# Designing a minibinder for a bacterial MPN domain

The target is an MPN domain-containing protein from bacteria.

Target sequence: MDARVGLWYKLLPLFGGGWPVKLVINELDLRKFKRKASRFYPREIYGVLLGKKLKNNTYKIIKIVIPPIREATYDYVIPDYEEIDRIVAQSGLRYIGSIHSHPQAPPTVSSHDYHYWDRDLVVGILSVRKRNVYKVTELKFWRKNACLPIKFKTFRPGEN

Starting minibinder: MTQEEILEVARQMSADSARRFRRFARAQYEAHRRETGGGASAAFRNNYLMVRRALRQALAEKAQ

This is the structural model for those sequences.
């Protein structure tokens, strides 16, 4: 699929400083992503996680940006990777990883998710399940190097 | 990783992938400098310079 980025994962640790153990996520951007995931149900959506590294391998996700999407279905999503590169270059922020939604599926790694692992240290998965007339969400973040879950909390921009 | 190990990875990349990674690596270095108030850690700077050197060499080889 994306042979152009298939070897990046061998060099990415040189820029990471360490594998993430904890995330602190912009609450407003996370809410926006969840709303769009619900509106686009049952299609997957995709977001880019941008931010900075804090002490003790904690990463602060300052922005979640939804790039142009080339293709999306109920069980996969393919973003425009060249636009992602431009977004990252223009942001002034560190590229941390990605997040995508799983309509009617658990927030766990699937066979279609493995192509994201060629590029990302962190993959967020938002499960969106329809229960009667409303949707219920569950969110997990995964560390690529061992497929281990990462703890996260939120912060509100502009508050201490 | 050593300079030689990094060069070997860069050689295996396509020219397009290597050029895109060069742009990405520069963006990450600049983001690191912002995080540290303009001062990069010696380790991060050295890693970036090794990657930049390797990509320059690999791209020159691919152009021939």
């Amino acid at each position: 699929m994306d042979a152009r980025v298939g070897l990046w994962y061998k060099l990415l640790p040189l820029f990471g400083g360490g594998w993430p153990v904890k995330l602190v996520i912009n609450e407003l951007d996370l809410r926006k992503f969840k709303r769009k995931a619900s509106r686009f149900y049952p299609r997957e959506i995709y977001g880019v996680l941008l931010g900075k590294k804090l002490k003790n391998n904690t990463y602060k996700i300052i922005k979640i940006v939804i790039p142009p999407i080339r293709e999306a279905t109920y069980d996969y999503v393919i973003p425009d990777y060249e636009e992602i590169d431009r977004i990252v270059a223009q942001s002034g922020l560190r590229y941390i990883g990605s997040i995508h939604s799983h309509p009617q599926a658990p927030p766990t790694v699937s066979s279609h998710d493995y192509h994201y692992w060629d590029r990302d240290l962190v993959v967020g998965i938002l499960s969106v399940r329809k229960r009667n007339v409303y949707k219920v969400t569950e969110l997990k973040f995964w560390r690529k190097n061992a497929c281990l879950p990462i703890k996260f909390k939120t912060f509100r921009p502009g508050e201490n | 990783m050593t300079q030689e190990e990094i060069l070997e990875v860069a050689r295996q990349m396509s020219a397009d992938s290597a050029r895109r990674f060069r742009r990405f690596a520069r963006a990450q270095y600049e983001a690191h400098r912002r995080e540290t108030g303009g001062g990069a850690s010696a380790a991060f700077r050295n890693n970036y310079l090794m990657v930049r050197r390797a990509l320059r060499q690999a791209l020159a080889e691919k152009a021939q």

All structures and outcomes here are computational predictions, and none has been confirmed by experiment.

## Mutant 1

How does the starting binder respond to Arg20→Gln in helix 2 and Asn47→Gln in helix 3?

Result: It is predicted to bind worse, so the start remains the running best. Binder Arg20 lies against target Trp8 and forms a salt bridge with Asp85, despite the nearby positive charges of Arg4 and Arg119. Binder Asn47 hydrogen-bonds to the backbone of target Leu14. Glutamine removes the charge at one site and lengthens the reach at the other. Either could matter, but the mutant cannot be placed reliably on the target.

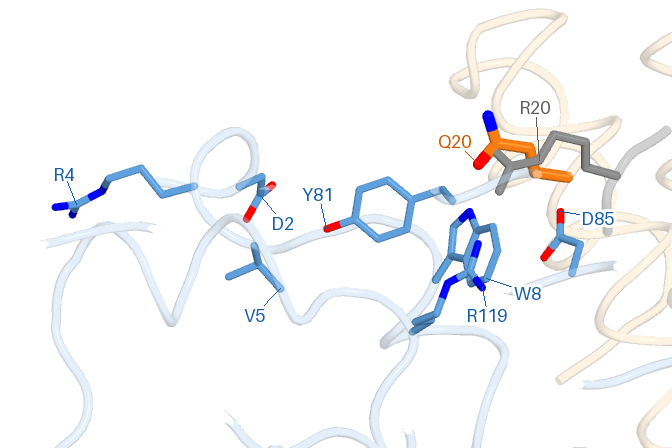
Arg20→Gln near target Trp8, Asp85 and Arg119, with the old side chain gray, the new one orange and target residues blue. Only one of the repeated predictions is pictured each time, with dashes for its possible hydrogen bonds; a bond that most other predictions lack is treated as absent in the text.

## Mutant 2

What follows from Ile6→Thr in helix 1 and Phe21→Leu in helix 2?

Result: Computed binding goes down sharply, and the binder's position becomes uncertain. In the running best, Ile6 covers target Leu11 and Leu14, while Phe21 sits among target Trp8, Leu11 and Phe15. Both substitutions take nonpolar surface away from this hydrophobic patch, a likely cost that cannot be divided between them.

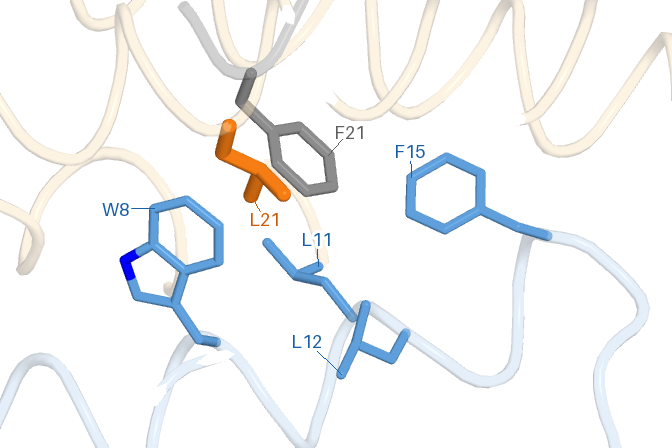
Phe21→Leu among target Trp8, Leu11, Leu12 and Phe15.

## Mutant 3

What do Val9→Phe in helix 1 and Arg20→Tyr in helix 2 do?

Result: The mutant is less likely to bind, by the model. Binder Val9 rests against target Lys10 and Leu11, where a ring may be too bulky. Tyrosine at 20 cannot keep the salt bridge to target Asp85. With no dependable arrangement of the complex, both explanations remain tentative.

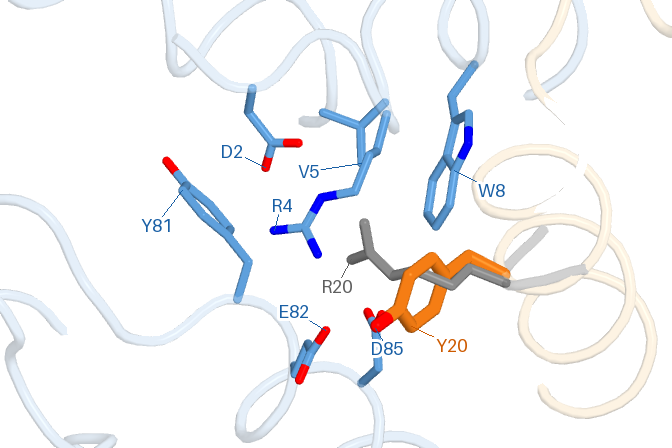
Arg20→Tyr overlaid on the earlier pose, near target Arg4, Trp8 and Asp85.

## Mutant 4

How does the binder fare with Gln28→Ala alone, in helix 2?

Result: The substitution is predicted to destabilize the complex. Binder Gln28 leans on target Tyr95 and hydrogen-bonds to its backbone. Alanine has no side-chain donor or acceptor, and the mutant finds no convincing placement, which suggests that the bond helps anchor the starting pose.

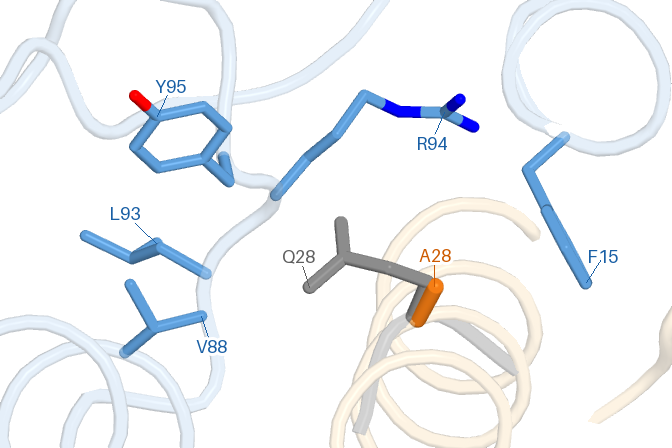
Gln28→Ala overlaid on the earlier pose, beside target Leu93, Arg94 and Tyr95.

## Mutant 5

What happens with Ala27→Ser in helix 2 and Phe44→Met in helix 3?

Result: Computed binding goes up, and this mutant becomes the running best. Ala27 only grazes target Ala89, whereas Ser27 settles against it. Met44 keeps the contact with target Phe15 that Phe44 made, and binder Arg34 loses touch with target Gly92. Closer contact at 27 or a more adaptable hydrophobic chain at 44 could explain the gain.

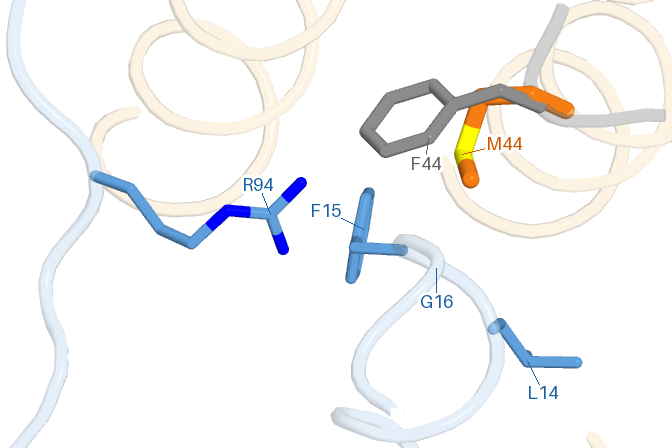
Phe44→Met near target Leu14 and Phe15.

## Mutant 6

What does Ser27→Lys do to the running best?

Result: The mutant is predicted to bind much worse. Binder Ser27 sits directly against target Ala89, and with lysine there the pose is unresolved. A long, charged side chain probably does not fit where the helix passes so close to the target.

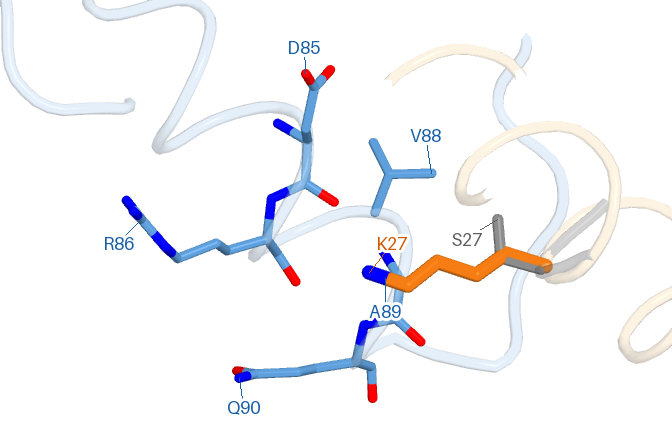
Ser27→Lys overlaid on the earlier pose, near target Asp85, Val88 and Ala89.

## Mutant 7

How does the neighboring substitution Gln28→Met play out?

Result: Computed binding falls steeply. In the running best, Gln28 hydrogen-bonds to the backbone of target Leu93 and Tyr95 and also contacts Arg94. Methionine is similar in size but lacks the amide, and the complex is no longer well defined. Together with mutant 4, this suggests that the present pose relies on polar bonding at 28.

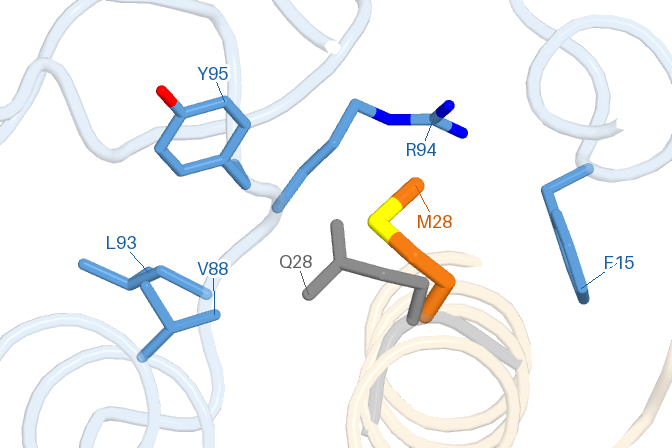
Gln28→Met overlaid on the earlier pose, beside target Leu93, Arg94 and Tyr95.

## Mutant 8

What is the effect of Met13→Lys, in the loop between helices 1 and 2?

Result: By the model, the mutant is far less likely to bind, and it has no clear position on the target. Binder Met13 lies against target Leu7. Lysine is also long and flexible, but its charged tip prefers water and is presumably a poor partner for leucine.

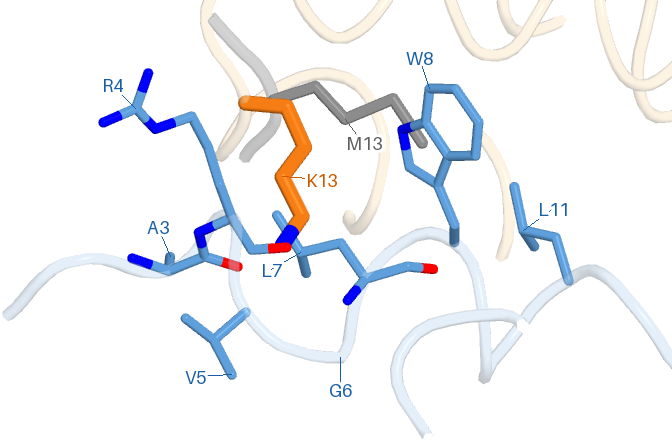
Met13→Lys overlaid on the earlier pose, near target Leu7, Trp8 and Leu11.

## Mutant 9

What comes of Arg20→Gly and Arg22→Leu, both in helix 2?

Result: The pair is predicted to destabilize the complex greatly. Gly20 gives up the salt bridge to target Asp85 and only brushes Trp8. Binder position 22 makes no lasting target contact as either residue. The loss may come from the missing Arg20 contacts going uncompensated, or from an effect on the binder's own fold.

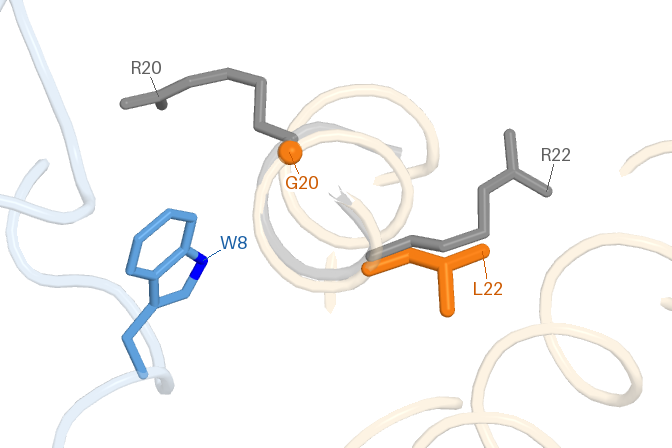
Arg20→Gly and Arg22→Leu near target Trp8, with the old binder overlaid on the new pose.

## Mutant 10

Where do Ala31→Tyr and His32→Lys, further along helix 2, take the design?

Result: Computed binding drops a long way, with no trustworthy pose. Binder Ala31 fits against target Leu93 and Arg94, and His32 just reaches that arginine. Tyrosine may crowd a space suited to a methyl group, while lysine could be repelled by the arginine's charge.

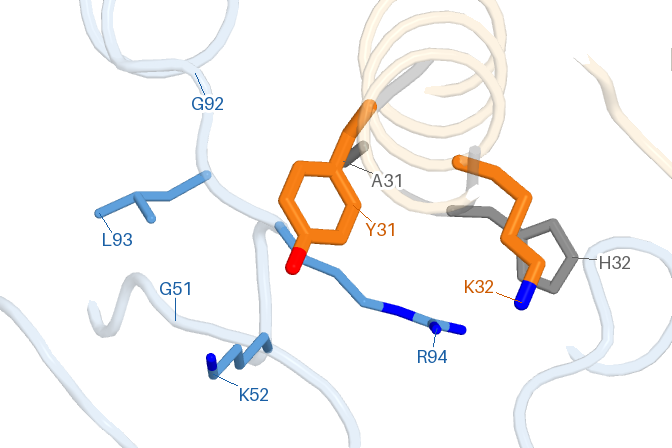
Ala31→Tyr and His32→Lys near target Gly92, Leu93 and Arg94.

## Mutant 11

What about Phe24→Arg and Glu35→Asp in helix 2?

Result: This mutant is predicted to bind far worse, and its placement is doubtful. Binder Phe24 nestles among target Trp8, Leu12, Val88 and Tyr95, an unpromising setting for a charge. Binder Glu35 forms a salt bridge with target Arg94, contacts Lys52 and hydrogen-bonds to the backbone of Lys53. The shorter aspartate may fail to reach these partners.

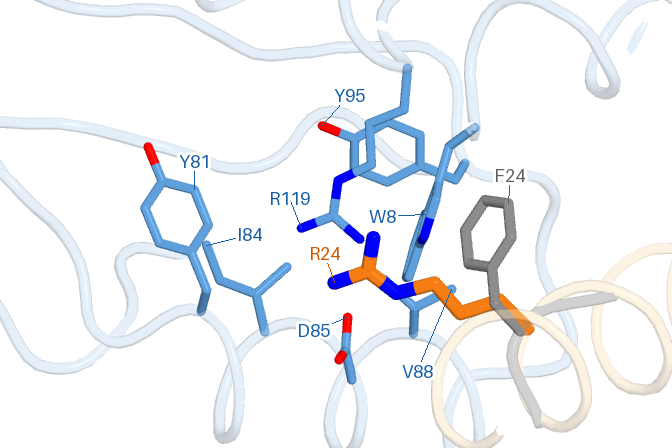
Phe24→Arg overlaid on the earlier pose, near target Trp8, Val88 and Tyr95.

## Mutant 12

How do Arg20→Gly and Phe24→Tyr act together?

Result: They are predicted to stabilize the complex, and both are carried into the running best. The binder shifts on the target. Tyr24 keeps target Trp8 and Leu12 as partners but trades Val88 and Tyr95 for Leu121. Gly20 merely skims target Trp8 and Arg119.

Binder Ser14 gains a hydrogen bond to target Asp118, binder Asp16 a salt bridge to Arg119, and binder Ser17 a backbone hydrogen bond with Trp8. Meanwhile, binder Ser27, Gln28 and Ala31 lose their respective hydrophobic or close contacts with target Ala89, Tyr95 and Leu93.

The Arg20 salt bridge is evidently dispensable in this arrangement. Since Gly20 also appears in mutant 9, its value seems to depend on the accompanying substitution. Removing the arginine may give the tyrosine-bearing helix room to reseat.

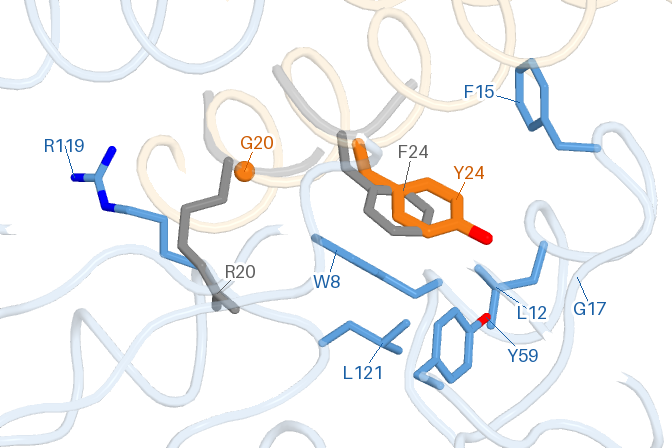
Phe24→Tyr and Arg20→Gly near target Trp8, Leu12, Arg119 and Leu121, with the old binder overlaid on the new pose.

## Mutant 13

What happens when Ser27→Asp in helix 2 joins Val51→Leu in helix 3?

Result: Computed binding goes down heavily. In the shifted pose, Ser27 hydrogen-bonds to the backbone of target Tyr95. Asp27 still touches that residue but loses the bond. Leu51 keeps target Phe15 and adds Leu11, while binder Ile6 lets go of Leu11 and binder Arg23 of target Ile84.

New contacts, including a salt bridge from binder Arg26 to target Asp85, do not make up the difference. An unpaired charge at 27 or crowding at 51 may be responsible.

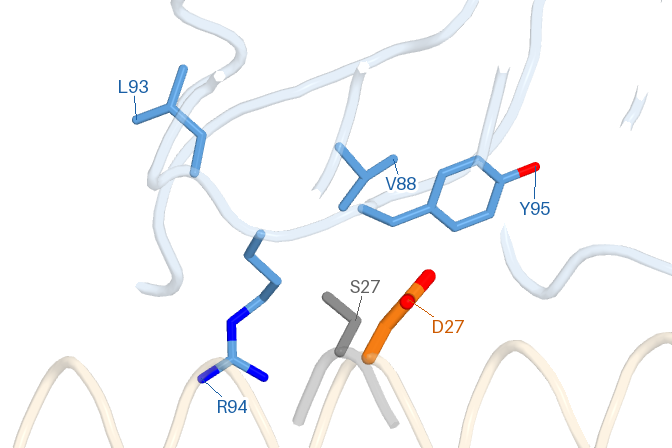
Ser27→Asp beside target Val88, Arg94 and Tyr95.

## Mutant 14

How does the binder take Val9→Thr in helix 1 and Met13→Arg in the following loop?

Result: It is much less likely to bind, by the model, and adopts no reliable pose. Binder Val9 contacts target Leu7, Lys10 and Leu11, and Met13 also covers Leu7. Both replacements bring polar groups to a mostly nonpolar surface. This agrees with mutant 8, though threonine may share the blame.

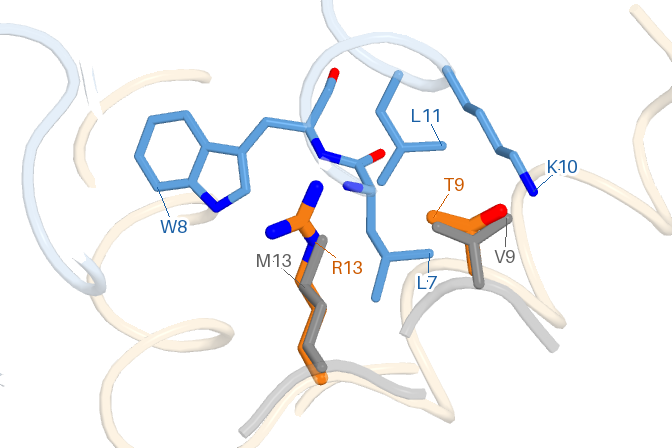
Val9→Thr and Met13→Arg overlaid on the earlier pose, near target Leu7, Lys10 and Leu11.

## Mutant 15

What does Tyr24→Arg do on its own?

Result: It is predicted to destabilize the complex severely, leaving the binder's placement unsettled. Binder Tyr24 lies among target Trp8, Leu12 and Leu121. Arginine was paired with another substitution in mutant 11, but here it is enough to cause the loss. The likely reason is that this hydrophobic site suits a ring better than a positive charge.

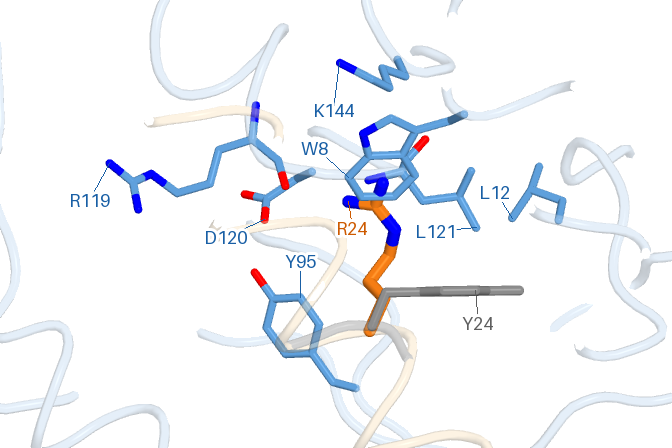
Tyr24→Arg overlaid on the earlier pose, near target Trp8, Leu12 and Leu121.

## Mutant 16

How does Gln28→Ala fare in the current running best?

Result: The mutant is predicted to bind better and takes over as the running best. Before the substitution, Gln28 touches target Phe15 and hydrogen-bonds to Arg94. Ala28 fits against both, and binder Tyr24 now contacts Arg94 and hydrogen-bonds to it, while leaving Trp8. Binder Phe21 gains target Leu12, and binder Met1 loses target Leu14.

The same substitution lowered computed binding in mutant 4. A plausible difference is that Gln28 no longer anchors the target backbone in the shifted pose, and Tyr24 is now available to take over its bond to Arg94.

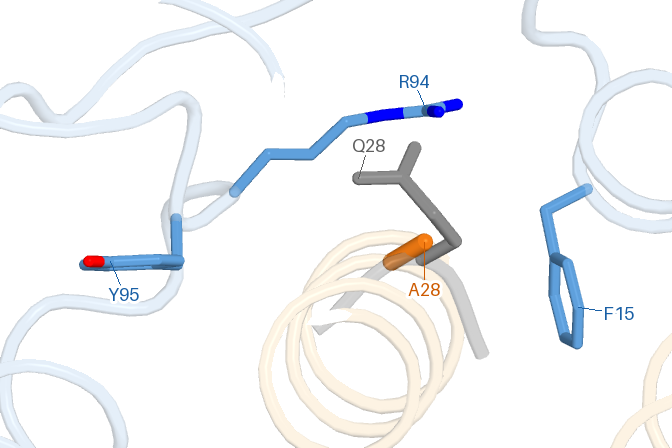
Gln28→Ala beside target Phe15, Arg94 and Tyr95.

## Mutant 17

What is the effect of Thr36→His, late in helix 2?

Result: Computed binding stays about the same, and the running best keeps its threonine. Neither side chain makes a persistent contact with the target, which probably explains why the exchange matters so little.

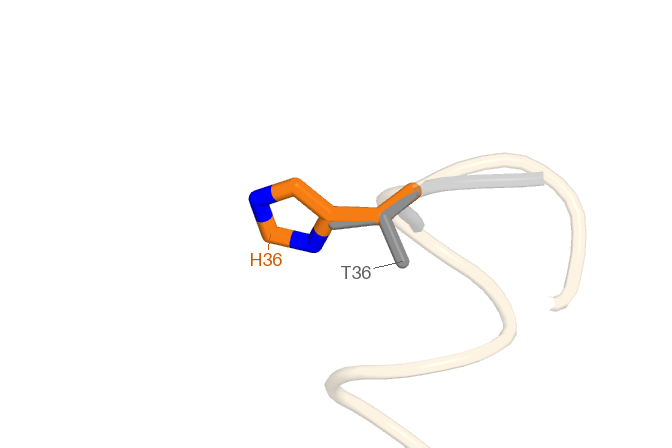
Thr36→His, with no target residue close enough to be drawn.

## Mutant 18

What do Phe21→Trp in helix 2 and Asn47→Tyr in helix 3 bring?

Result: The mutant is predicted to bind much worse, and its pose cannot be pinned down. Binder Phe21 is surrounded by target Trp8, Leu11, Leu12 and Phe15, so tryptophan may overfill the space. Tyrosine at 47 is unlikely to reproduce asparagine's short hydrogen bond to the backbone of target Leu14. Either substitution could account for the drop.

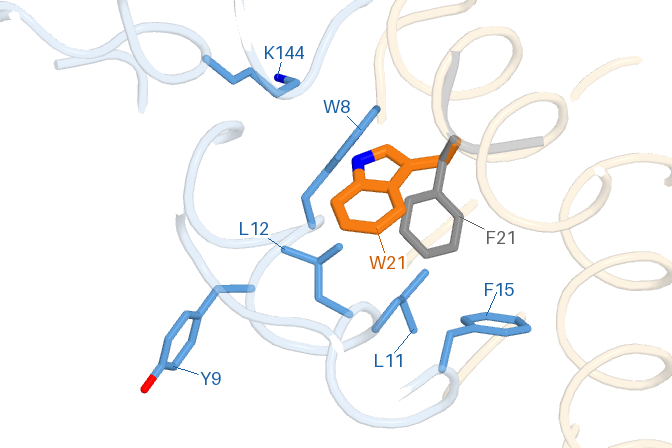
Phe21→Trp overlaid on the earlier pose, among target Trp8, Leu11, Leu12 and Phe15.

## Mutant 19

How do Asp16→Glu and Ala25→Leu in helix 2 affect the binder?

Result: Computed binding goes down substantially. Binder Asp16 sits near the like charge of target Asp118, whereas Glu16 has no consistent partner. Leu25 touches target Phe15 as alanine did, but binder Tyr24, Ala28 and Ala31 lose their close contacts with target Arg94, Phe15 and Leu93, respectively. The larger leucine may prop the helix away from the target, although its effect is not isolated.

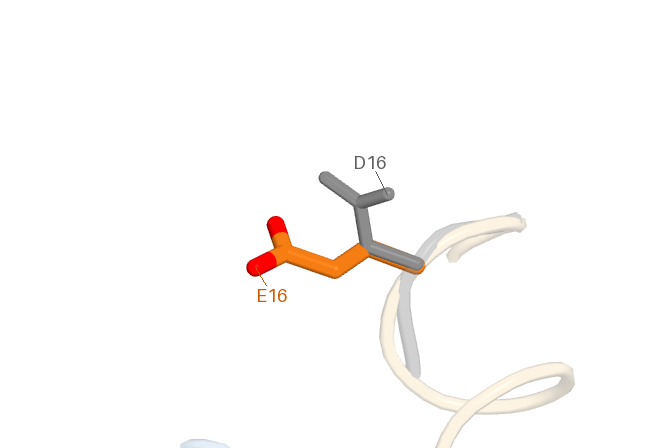
Asp16→Glu with the old binder overlaid on the new pose and no target residue close enough to be drawn.

## What the target wants from a binder

The best design overall is mutant 16, which carries Arg20→Gly, Phe24→Tyr, Ala27→Ser, Gln28→Ala and Phe44→Met. It is predicted to bind far better than the start, with a confidently modelled interface.

Final sequence: MTQEEILEVARQMSADSARGFRRYARSAYEAHRRETGGGASAAMRNNYLMVRRALRQALAEKAQ

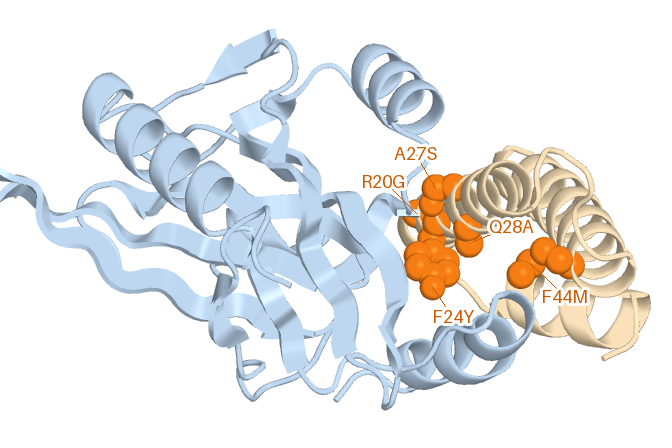
The final complex, with the target pale blue, the binder pale orange and the side chains that differ from the start shown as orange spheres.

The predictions favor nonpolar cover for target Leu7, Trp8, Leu11, Leu12, Leu14 and Phe15. Binder Phe21 sits at the center, with Ile6, Val9 and Met13 on one side and Met44, Tyr48 and Val51 around target Phe15. Position 24 suits an aromatic residue, and tyrosine there both contacts target Leu12 and Leu121 and hydrogen-bonds to Arg94.

Where helix 2 runs past target Phe15 and Leu93 to Tyr95, the final pose favors small side chains: alanine at 25, 28 and 31, and serine at 27. Polar contacts frame the interface. Binder Ser27 and Asn47 bond to the backbone of target Tyr95 and Leu14, binder Ser14 and Ser17 to target Asp118 and Trp8, and binder Arg23 pairs with target Asp85.

The clearest things to avoid, by the model, are lysine at 13 or 27 and arginine at 24. Resizing Phe21, replacing Asn47 and enlarging positions 25 or 31 also look unfavorable, though these were tried only in pairs. Gly20 and Ala28 each appear in both a predicted gain and a predicted loss, so they are favored only alongside Tyr24 in the shifted pose.